# Changing a minibinder against a SUKH superfamily protein

The target is a SUKH superfamily protein from Actinomycetes.

Target sequence: MWRDLIEGICDDADFGTPAAQREIDAAARAVGSPLPDDLSSLLMECGEVTAWYGTPYVWSANRIADENVKMYTDQAMADLYLPFEGLLFFGDNGGGDRFAFVMRGGRNHIFVWEHESDSRRWVAGGLEDYLWRSLTDGGDSWYQET

Starting binder sequence: SEELAKAVVKREKETLVEHLSRMVVWLYKKSKKTGSSFEEFLREVERVAKEIIEKSPKSLIKLLERVEEKSQ

Co-folded model of the target and the binder:
């Protein structure tokens, strides 16, 4: 159970309204790719995940749809950053960095987009790993350079 | 260009405002759960807001400085 896992890591995490299947389907259509199974099941159980001073570690399905469309199509994004094709963004650190699944390769690898440098770098081997690393830290050091 | 620099500054400002807003709501909810006084709540808001601003100002300050140089 995603809720039990998350509460076991971070006991004051907040959840949203569980996503309906139609919201999962709409997000997949907006992104142009199915959502990873783990992400879909988390959204349908938890709705979203916020913790550590309101940081949105996992966005709602509707926000995933809206934010990815902006990342792919907004001219202001295209003027500043390399294309985001192949990345499915699903959460952020509160400060502008965003986390994404890589849509190619059939794997649940998670990358961070560091907005100041436009870097795209591996940070976790899946949604559970991401939740463990990020929620136990509560800041940014878990993904920043060592 | 000047338009690109303005766009970056606008995005950084919006991100900071959203972050601070979420933090205030979070701390308010926590204060109700823990029974903290209003004064304790405000002290935490101030402390955390300073931390958030300190993490942001180096990039925001650099962007603002570039905009000022170009705008003259």
């Amino acid at each position: 159970m995603w809720r039990d896992l998350i509460e076991g890591i971070c006991d004051d995490a907040d959840f949203g309204t569980p996503a309906a299947q139609r919201e999962i389907d709409a997000a997949a259509r907006a992104v142009g790719s199915p959502l990873p199974d783990d992400l879909s099941s988390l959204l349908m159980e938890c709705g979203e995940v916020t913790a550590w001073y309101g940081t949105p570690y996992v966005w709602s399905a509707n926000r995933i749809a809206d934010e990815n469309v902006k990342m792919y199509t907004d001219q202001a994004m295209a003027d500043l950053y390399l294309p985001f094709e192949g990345l499915l963004f699903f959460g952020d650190n509160g400060g502008g960095d965003r986390f994404a699944f890589v849509m190619r390769g059939g794997r649940n690898h998670i990358f961070v987009w560091e907005h100041e440098s436009d870097s795209r770098r591996w940070v976790a081997g899946g949604l559970e790993d991401y939740l463990w690393r990020s929620l136990t830290d509560g800041g940014d050091s878990w993904y920043q350079e060592t | 260009s000047e338009e690109l620099a303005k766009a970056v500054v606008k995005r950084e400002k919006e991100t900071l405002v959203e972050h601070l807003s979420r933090m205030v709501v979070w701390l308010y909810k926590k204060s109700k759960k823990t029974g903290s006084s209003f004064e304790e709540f405000l002290r935490e808001v101030e402390r955390v807001a300073k931390e958030i601003i300190e993490k942001s100002p180096k990039s925001l300050i650099k962007l603002l400085e570039r905009v000022e140089e170009k705008s003259q």

All structures and binding effects here are computed predictions, so experiments might show something different.

## E12Q/S59E

What happens when the binder gives up a negative charge in helix 1 and gains one in helix 2?

Prediction: E12Q/S59E is computed to be strongly unfavorable. In the starting design, binder E12 hydrogen-bonds to target H115, and binder S59 to target E116. The variant has no reliable bound structure, but a glutamate at 59 would plausibly repel E116. Either change could be responsible.

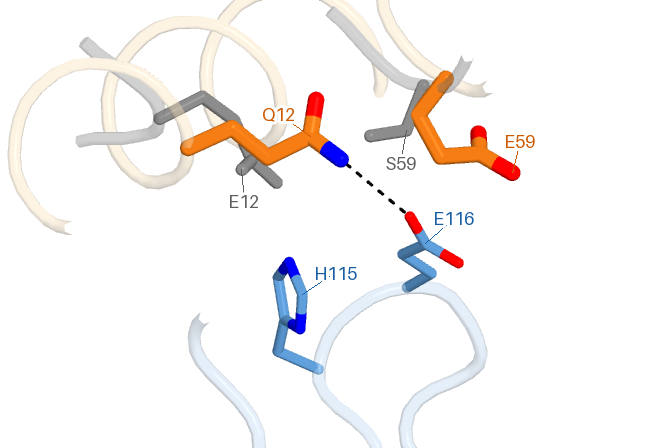
E12Q/S59E is shown near target H115 and E116, with old side chains in gray, new ones in orange and target residues in blue. Dashes in these pictures mark polar contacts in a single prediction; a bond that most other predictions lack is treated as absent in the text.

## L4P/K30F

How does helix 1 respond to a proline near its start and a phenylalanine farther along?

Prediction: L4P/K30F is expected to reduce affinity sharply. Binder L4 rests against target D79, while binder K30 grazes target D12. The variant cannot be placed with confidence. Proline may disturb the helix, and phenylalanine removes a positive charge near an acidic residue.

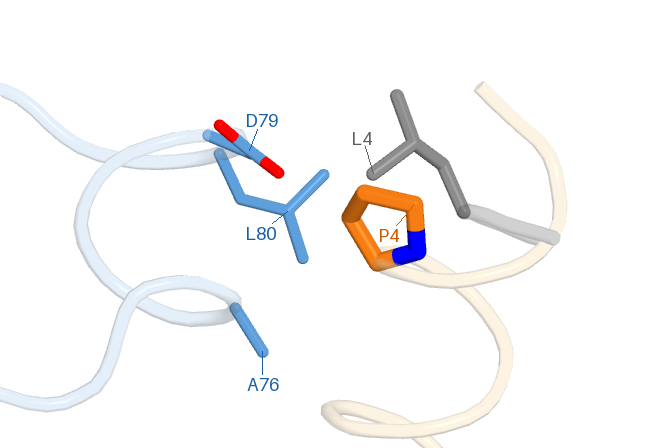
L4P is shown with target A76, D79 and L80.

## R11M

Can methionine stand in for the binder's arginine at 11, in helix 1?

Prediction: The calculation strongly disfavors R11M. The arginine only brushes target A76, M77, L80 and Y81. Methionine might seem suited to these largely nonpolar neighbors, yet the binding arrangement becomes uncertain. Such light contacts do not explain the loss.

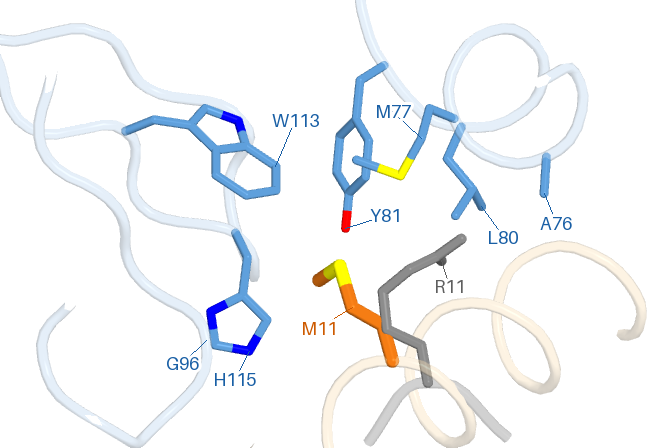
R11M is shown among target residues including A76, M77, L80 and Y81.

## W26K

What does lysine do in place of the tryptophan in binder helix 1?

Prediction: W26K is computed to be highly unfavorable. The tryptophan lies across target D12, D14, A51, Y53 and G54. Lysine could complement the aspartates, but no dependable complex emerges, suggesting that charge cannot replace the broad ring surface.

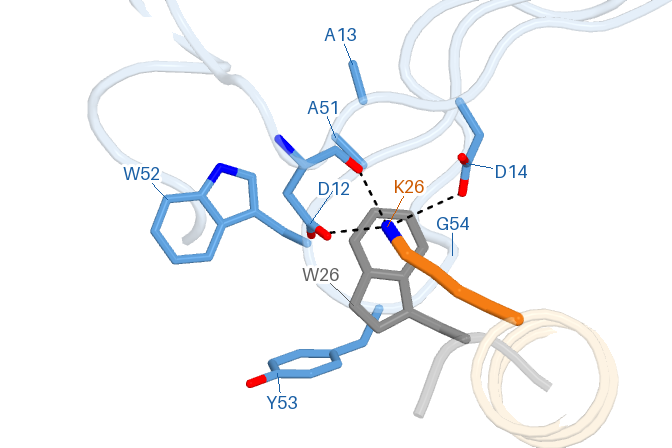
W26K is shown with target residues including D12, D14, A51, Y53 and G54.

## W26Y

And if the same position takes another aromatic residue?

Prediction: A large drop in affinity is expected for W26Y. Its contacts cannot be modelled reliably, but tyrosine's smaller ring may cover too little of the surface between target D12 and Y53.

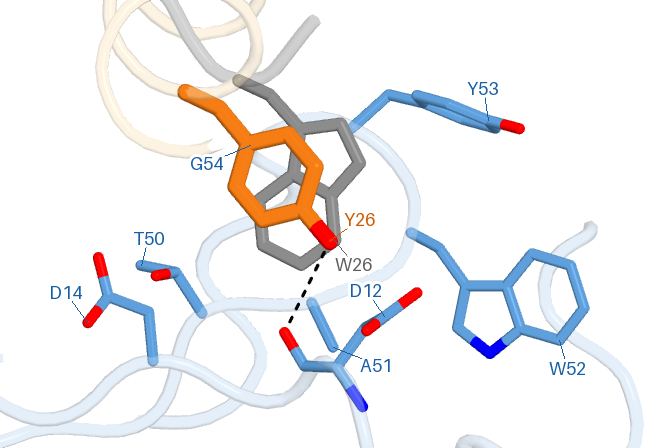
W26Y is shown with target D12, D14 and the stretch from T50 to G54.

## E12Q/R22Y

How does the binder fare with an acid and a base in helix 1 both made neutral?

Prediction: E12Q/R22Y is strongly disfavored by the calculation. Binder E12 starts out bonded to target H115, and binder R22 lies against target G54, near the positive target R63. Tyrosine would remove that like-charge pairing, but the variant has no trustworthy placement, and the two effects cannot be separated.

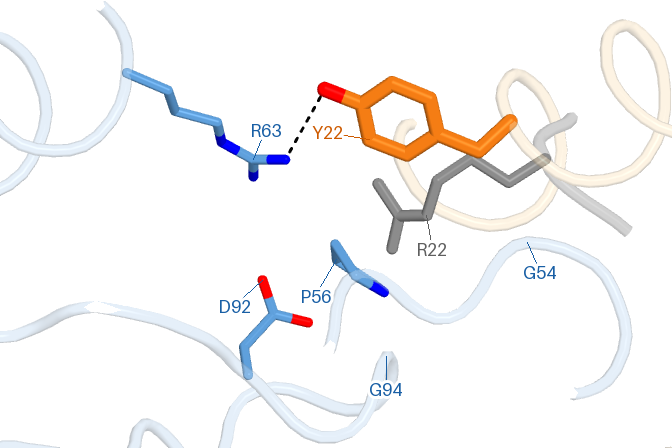
R22Y is shown with target G54, P56, R63, D92 and G94.

## M23F

What follows when the binder's methionine at 23, in helix 1, becomes phenylalanine?

Prediction: M23F is expected to reduce affinity greatly. Binder M23, L27 and V48 all touch target Y53. The new contacts are uncertain, though a rigid ring may fit this shared space less well than a flexible methionine.

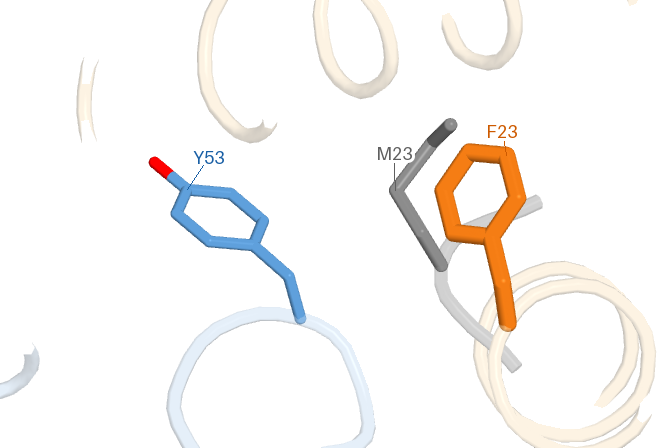
M23F is shown beside target Y53.

## K29H

Does it matter whether binder position 29, in helix 1, holds lysine or histidine?

Prediction: The calculation finds K29H very unfavorable. The lysine makes only glancing contact with target D14, and the variant yields no convincing complex. Histidine is shorter and mostly neutral, so it may forfeit an attraction to that aspartate.

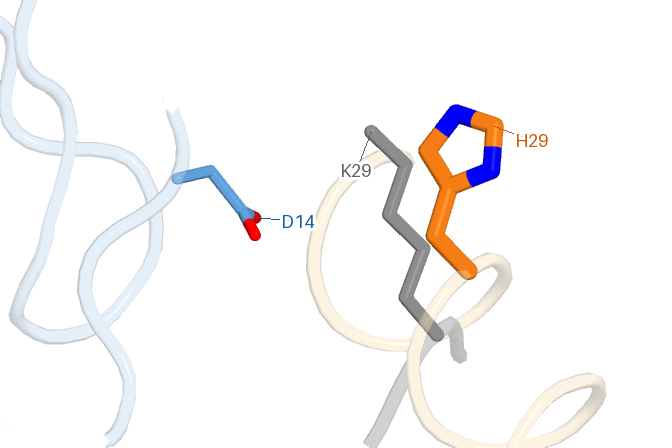
K29H is shown beside target D14.

## R22T

What if binder R22 alone becomes a small, neutral residue?

Prediction: R22T is computed to be strongly unfavorable, and its position on the target is unresolved. Any relief from repulsion by target R63 is apparently outweighed. Threonine may fall short of target G54, and its branched side chain suits helices poorly.

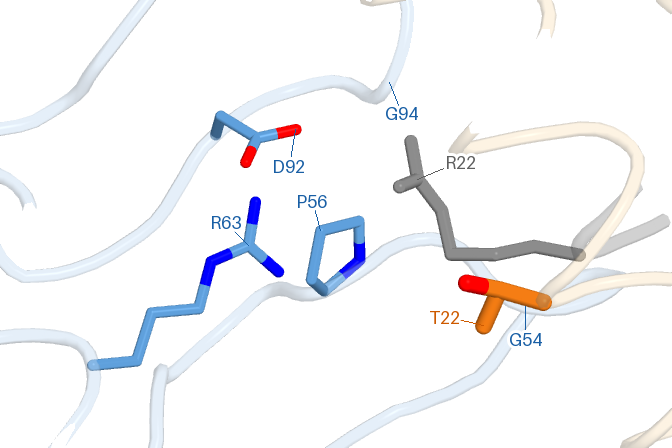
R22T is shown with target residues including G54, P56 and R63.

## R22E

What does reversing the charge at that position do?

Prediction: R22E is expected to lower affinity substantially. Glutamate could in principle pair with target R63, but no reliable structure supports this. Arginine's reach toward target G54, or its charge on an acidic target, may matter more. The starting binder remains the best design so far.

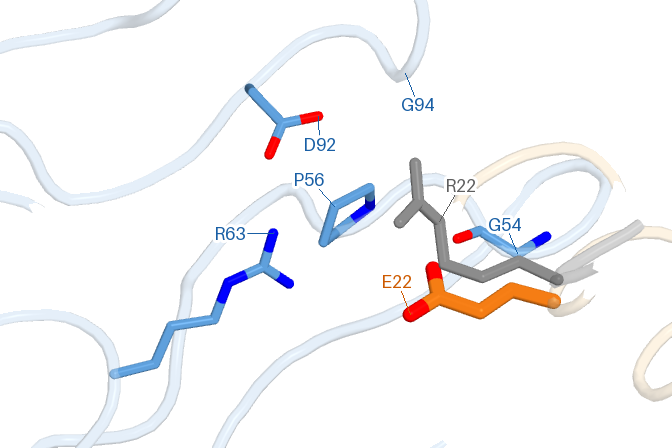
R22E is shown with target G54, P56, R63, D92 and G94.

## H19Q/S31F

How do glutamine at 19 and phenylalanine at 31, both in helix 1, affect the binder?

Prediction: H19Q/S31F is computed to be favorable and becomes the best design so far. Binder H19 touches target G94 and hydrogen-bonds to its backbone, whereas Q19 keeps the contact without the bond. Neither residue at 31 engages the target consistently, and binder V8 loses its contact with target L80. Flexible glutamine may sit more easily against the glycine-rich loop, but the contacts do not explain the gain or assign it to either change.

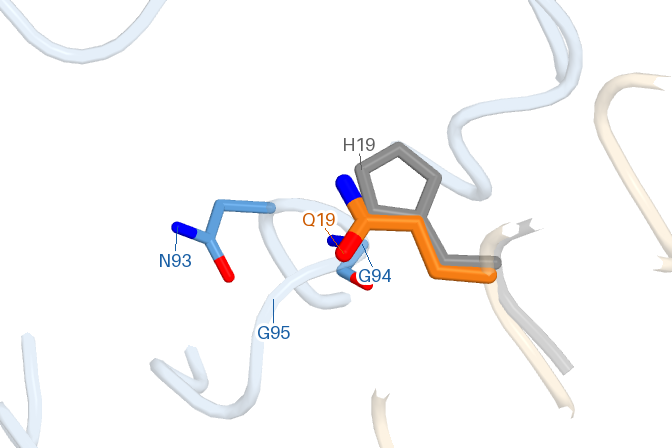
H19Q is shown with target N93, G94 and G95.

## R11K/S56A

With H19Q/S31F carried forward, what comes of lysine at 11 in helix 1 and alanine at 56 in helix 2?

Prediction: R11K/S56A is expected to enhance affinity greatly, and both changes are kept. Binder R11 skims target M77, L80 and Y81, while K11 sits near target R98, a like charge. Position 56 has no lasting target contact before or after. Elsewhere, binder L4 gains contact with target A76, binder W26 meets target W52, and binder S59 hydrogen-bonds to target H115. This suggests a better overall seating, though neither change can be credited alone.

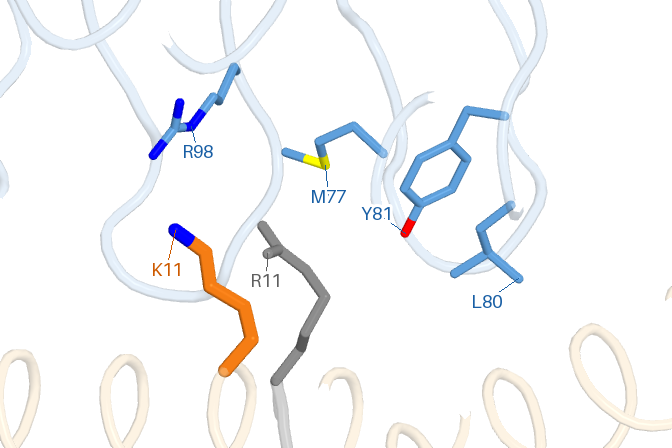
R11K is shown with target M77, L80, Y81 and R98.

## M23Y/K70N

What is the effect of adding tyrosine at 23 in helix 1 and asparagine at 70 in helix 2?

Prediction: The calculation strongly disfavors M23Y/K70N relative to the best design so far. Binder Y23 still touches target Y53, and position 70 trades packing against target L80 for hydrogen bonds to the backbone of D79 and L80. Binder R22 gains contact with target P56, but binder E12 loses its bond to target H115. As with M23F, an aromatic ring may fit poorly, although K70N could contribute.

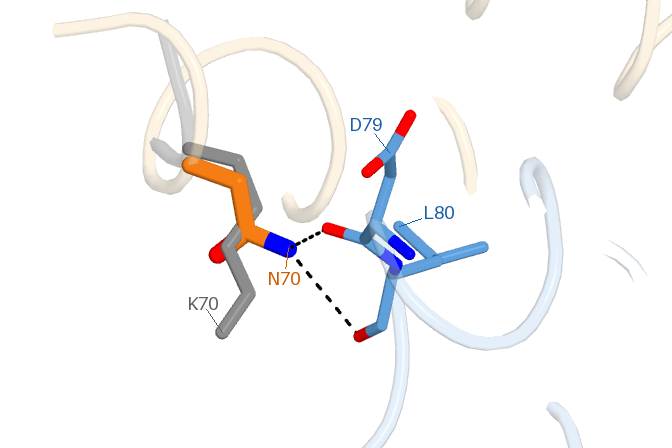
K70N is shown with target D79 and L80.

## E12H/E18S

What happens when two glutamates in binder helix 1 become histidine and serine?

Prediction: E12H/E18S is computed to be roughly neutral and is not kept. Position 12 loses its bond to target H115, and position 18 its faint contact with target R63. Binder S59 also loses its bond to H115 and its packing against target E116. New contacts may compensate: binder R22 bonds to the backbone of target G54 and touches P56, and binder R66 meets target Y81. The E12 hydrogen bond thus appears dispensable here.

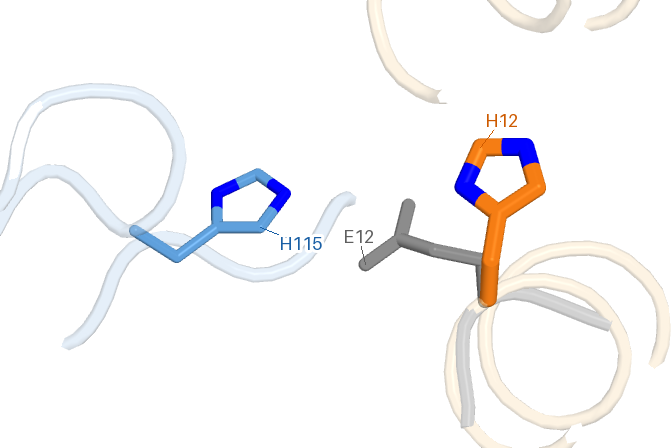
E12H is shown beside target H115.

## R22K/W26Y

How does the best design so far take two conservative changes in helix 1?

Prediction: R22K/W26Y is expected to reduce affinity steeply. Binder K22 stays near target R63 but loses arginine's contact with G54. Binder Y26 hydrogen-bonds to the backbone of target D12 and reaches T50, while giving up packing against D12, D14 and W52. The earlier single changes at both positions suggest that each could contribute.

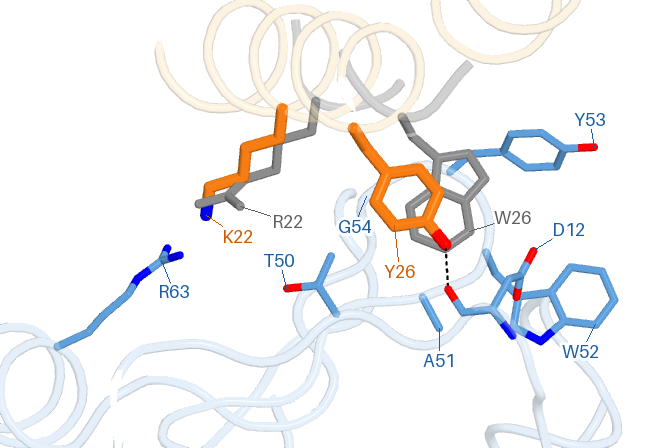
R22K/W26Y is shown with target D12, T50 through G54, and R63.

## L4H/L63M

What if a leucine in each binder helix is replaced, by histidine at 4 and methionine at 63?

Prediction: L4H/L63M is disfavored by the calculation. Binder L4 sits against target A76 and D79, whereas H4 only brushes D79 and L80. Binder M63 retains leucine's contacts with target H115 and E116. Binder K70 gains a bond to the backbone of target L80, and binder K11 leaves target R98. These benefits may be outweighed by looser packing at 4, binder W26 parting from target W52, and binder K29 losing its salt bridge to target D14.

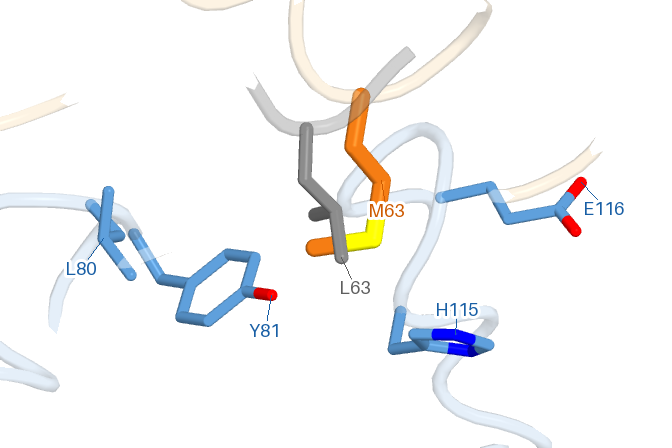
L63M is shown with target L80, Y81, H115 and E116.

## P57E

What does glutamate do in place of the proline in binder helix 2?

Prediction: P57E is favored by the calculation and is kept. Neither residue makes sustained contact with the target, so the effect is probably indirect, perhaps through a less constrained backbone. Binder K11 now touches target M77, and binder R22 reaches target P56. Meanwhile, binder E12 and S59 lose their bonds to target H115, and binder W26 loses contact with target D12.

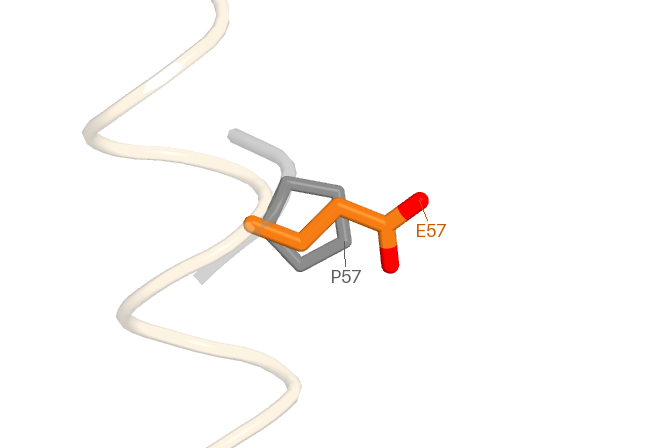
P57E is shown with no target residue close enough to be drawn.

## What this target wants from a binder

The best design overall carries R11K/H19Q/S31F/S56A/P57E and is predicted to bind far better than the start, with a confidently modelled interface.

Final binder sequence: SEELAKAVVKKEKETLVEQLSRMVVWLYKKFKKTGSSFEEFLREVERVAKEIIEKAEKSLIKLLERVEEKSQ

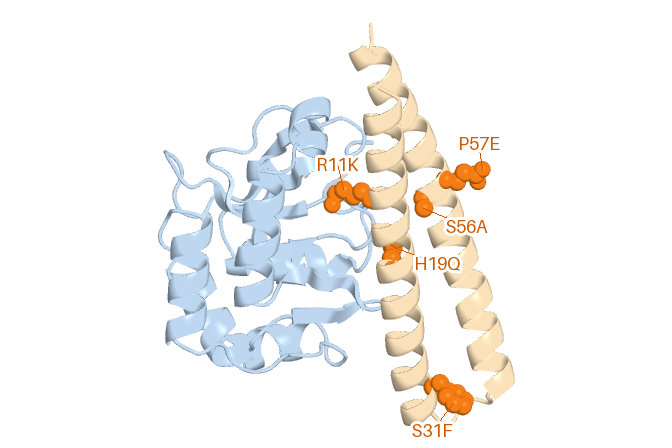
The final complex is shown with the target in pale blue, the binder in pale orange and the side chains that differ from the start as orange spheres.

The predictions favor a nonpolar cluster around target Y53, formed by binder M23, W26, L27 and V48. They prefer tryptophan at 26 to tyrosine or lysine, and flexible methionine at 23 to an aromatic ring. They also favor arginine at 22, against target G54 and P56, despite the nearby R63. Binder T15 and Q19 lie along target G95 and G94.

Charged residues surround this center in the model. Binder E18, K29, K30 and K62 form salt bridges with target R63, D14, D12 and E116, respectively, though only K29 is tested alone. Binder S59 and L63 also meet E116, while binder L4, K11, R66 and K70 cover the target helix from A76 to L80. The favored designs keep leucine at 4, a positive residue at 11 and serine at 59, with the evidence at 4 and 59 coming only from paired changes.

The predictions argue against shrinking the side chains at 22 and 26, or removing the charge at 11 or 29 because its contacts look slight. They favor overall fit above any single added hydrogen bond, and that fit can improve through a position, such as 57, that has no steady contact with the target.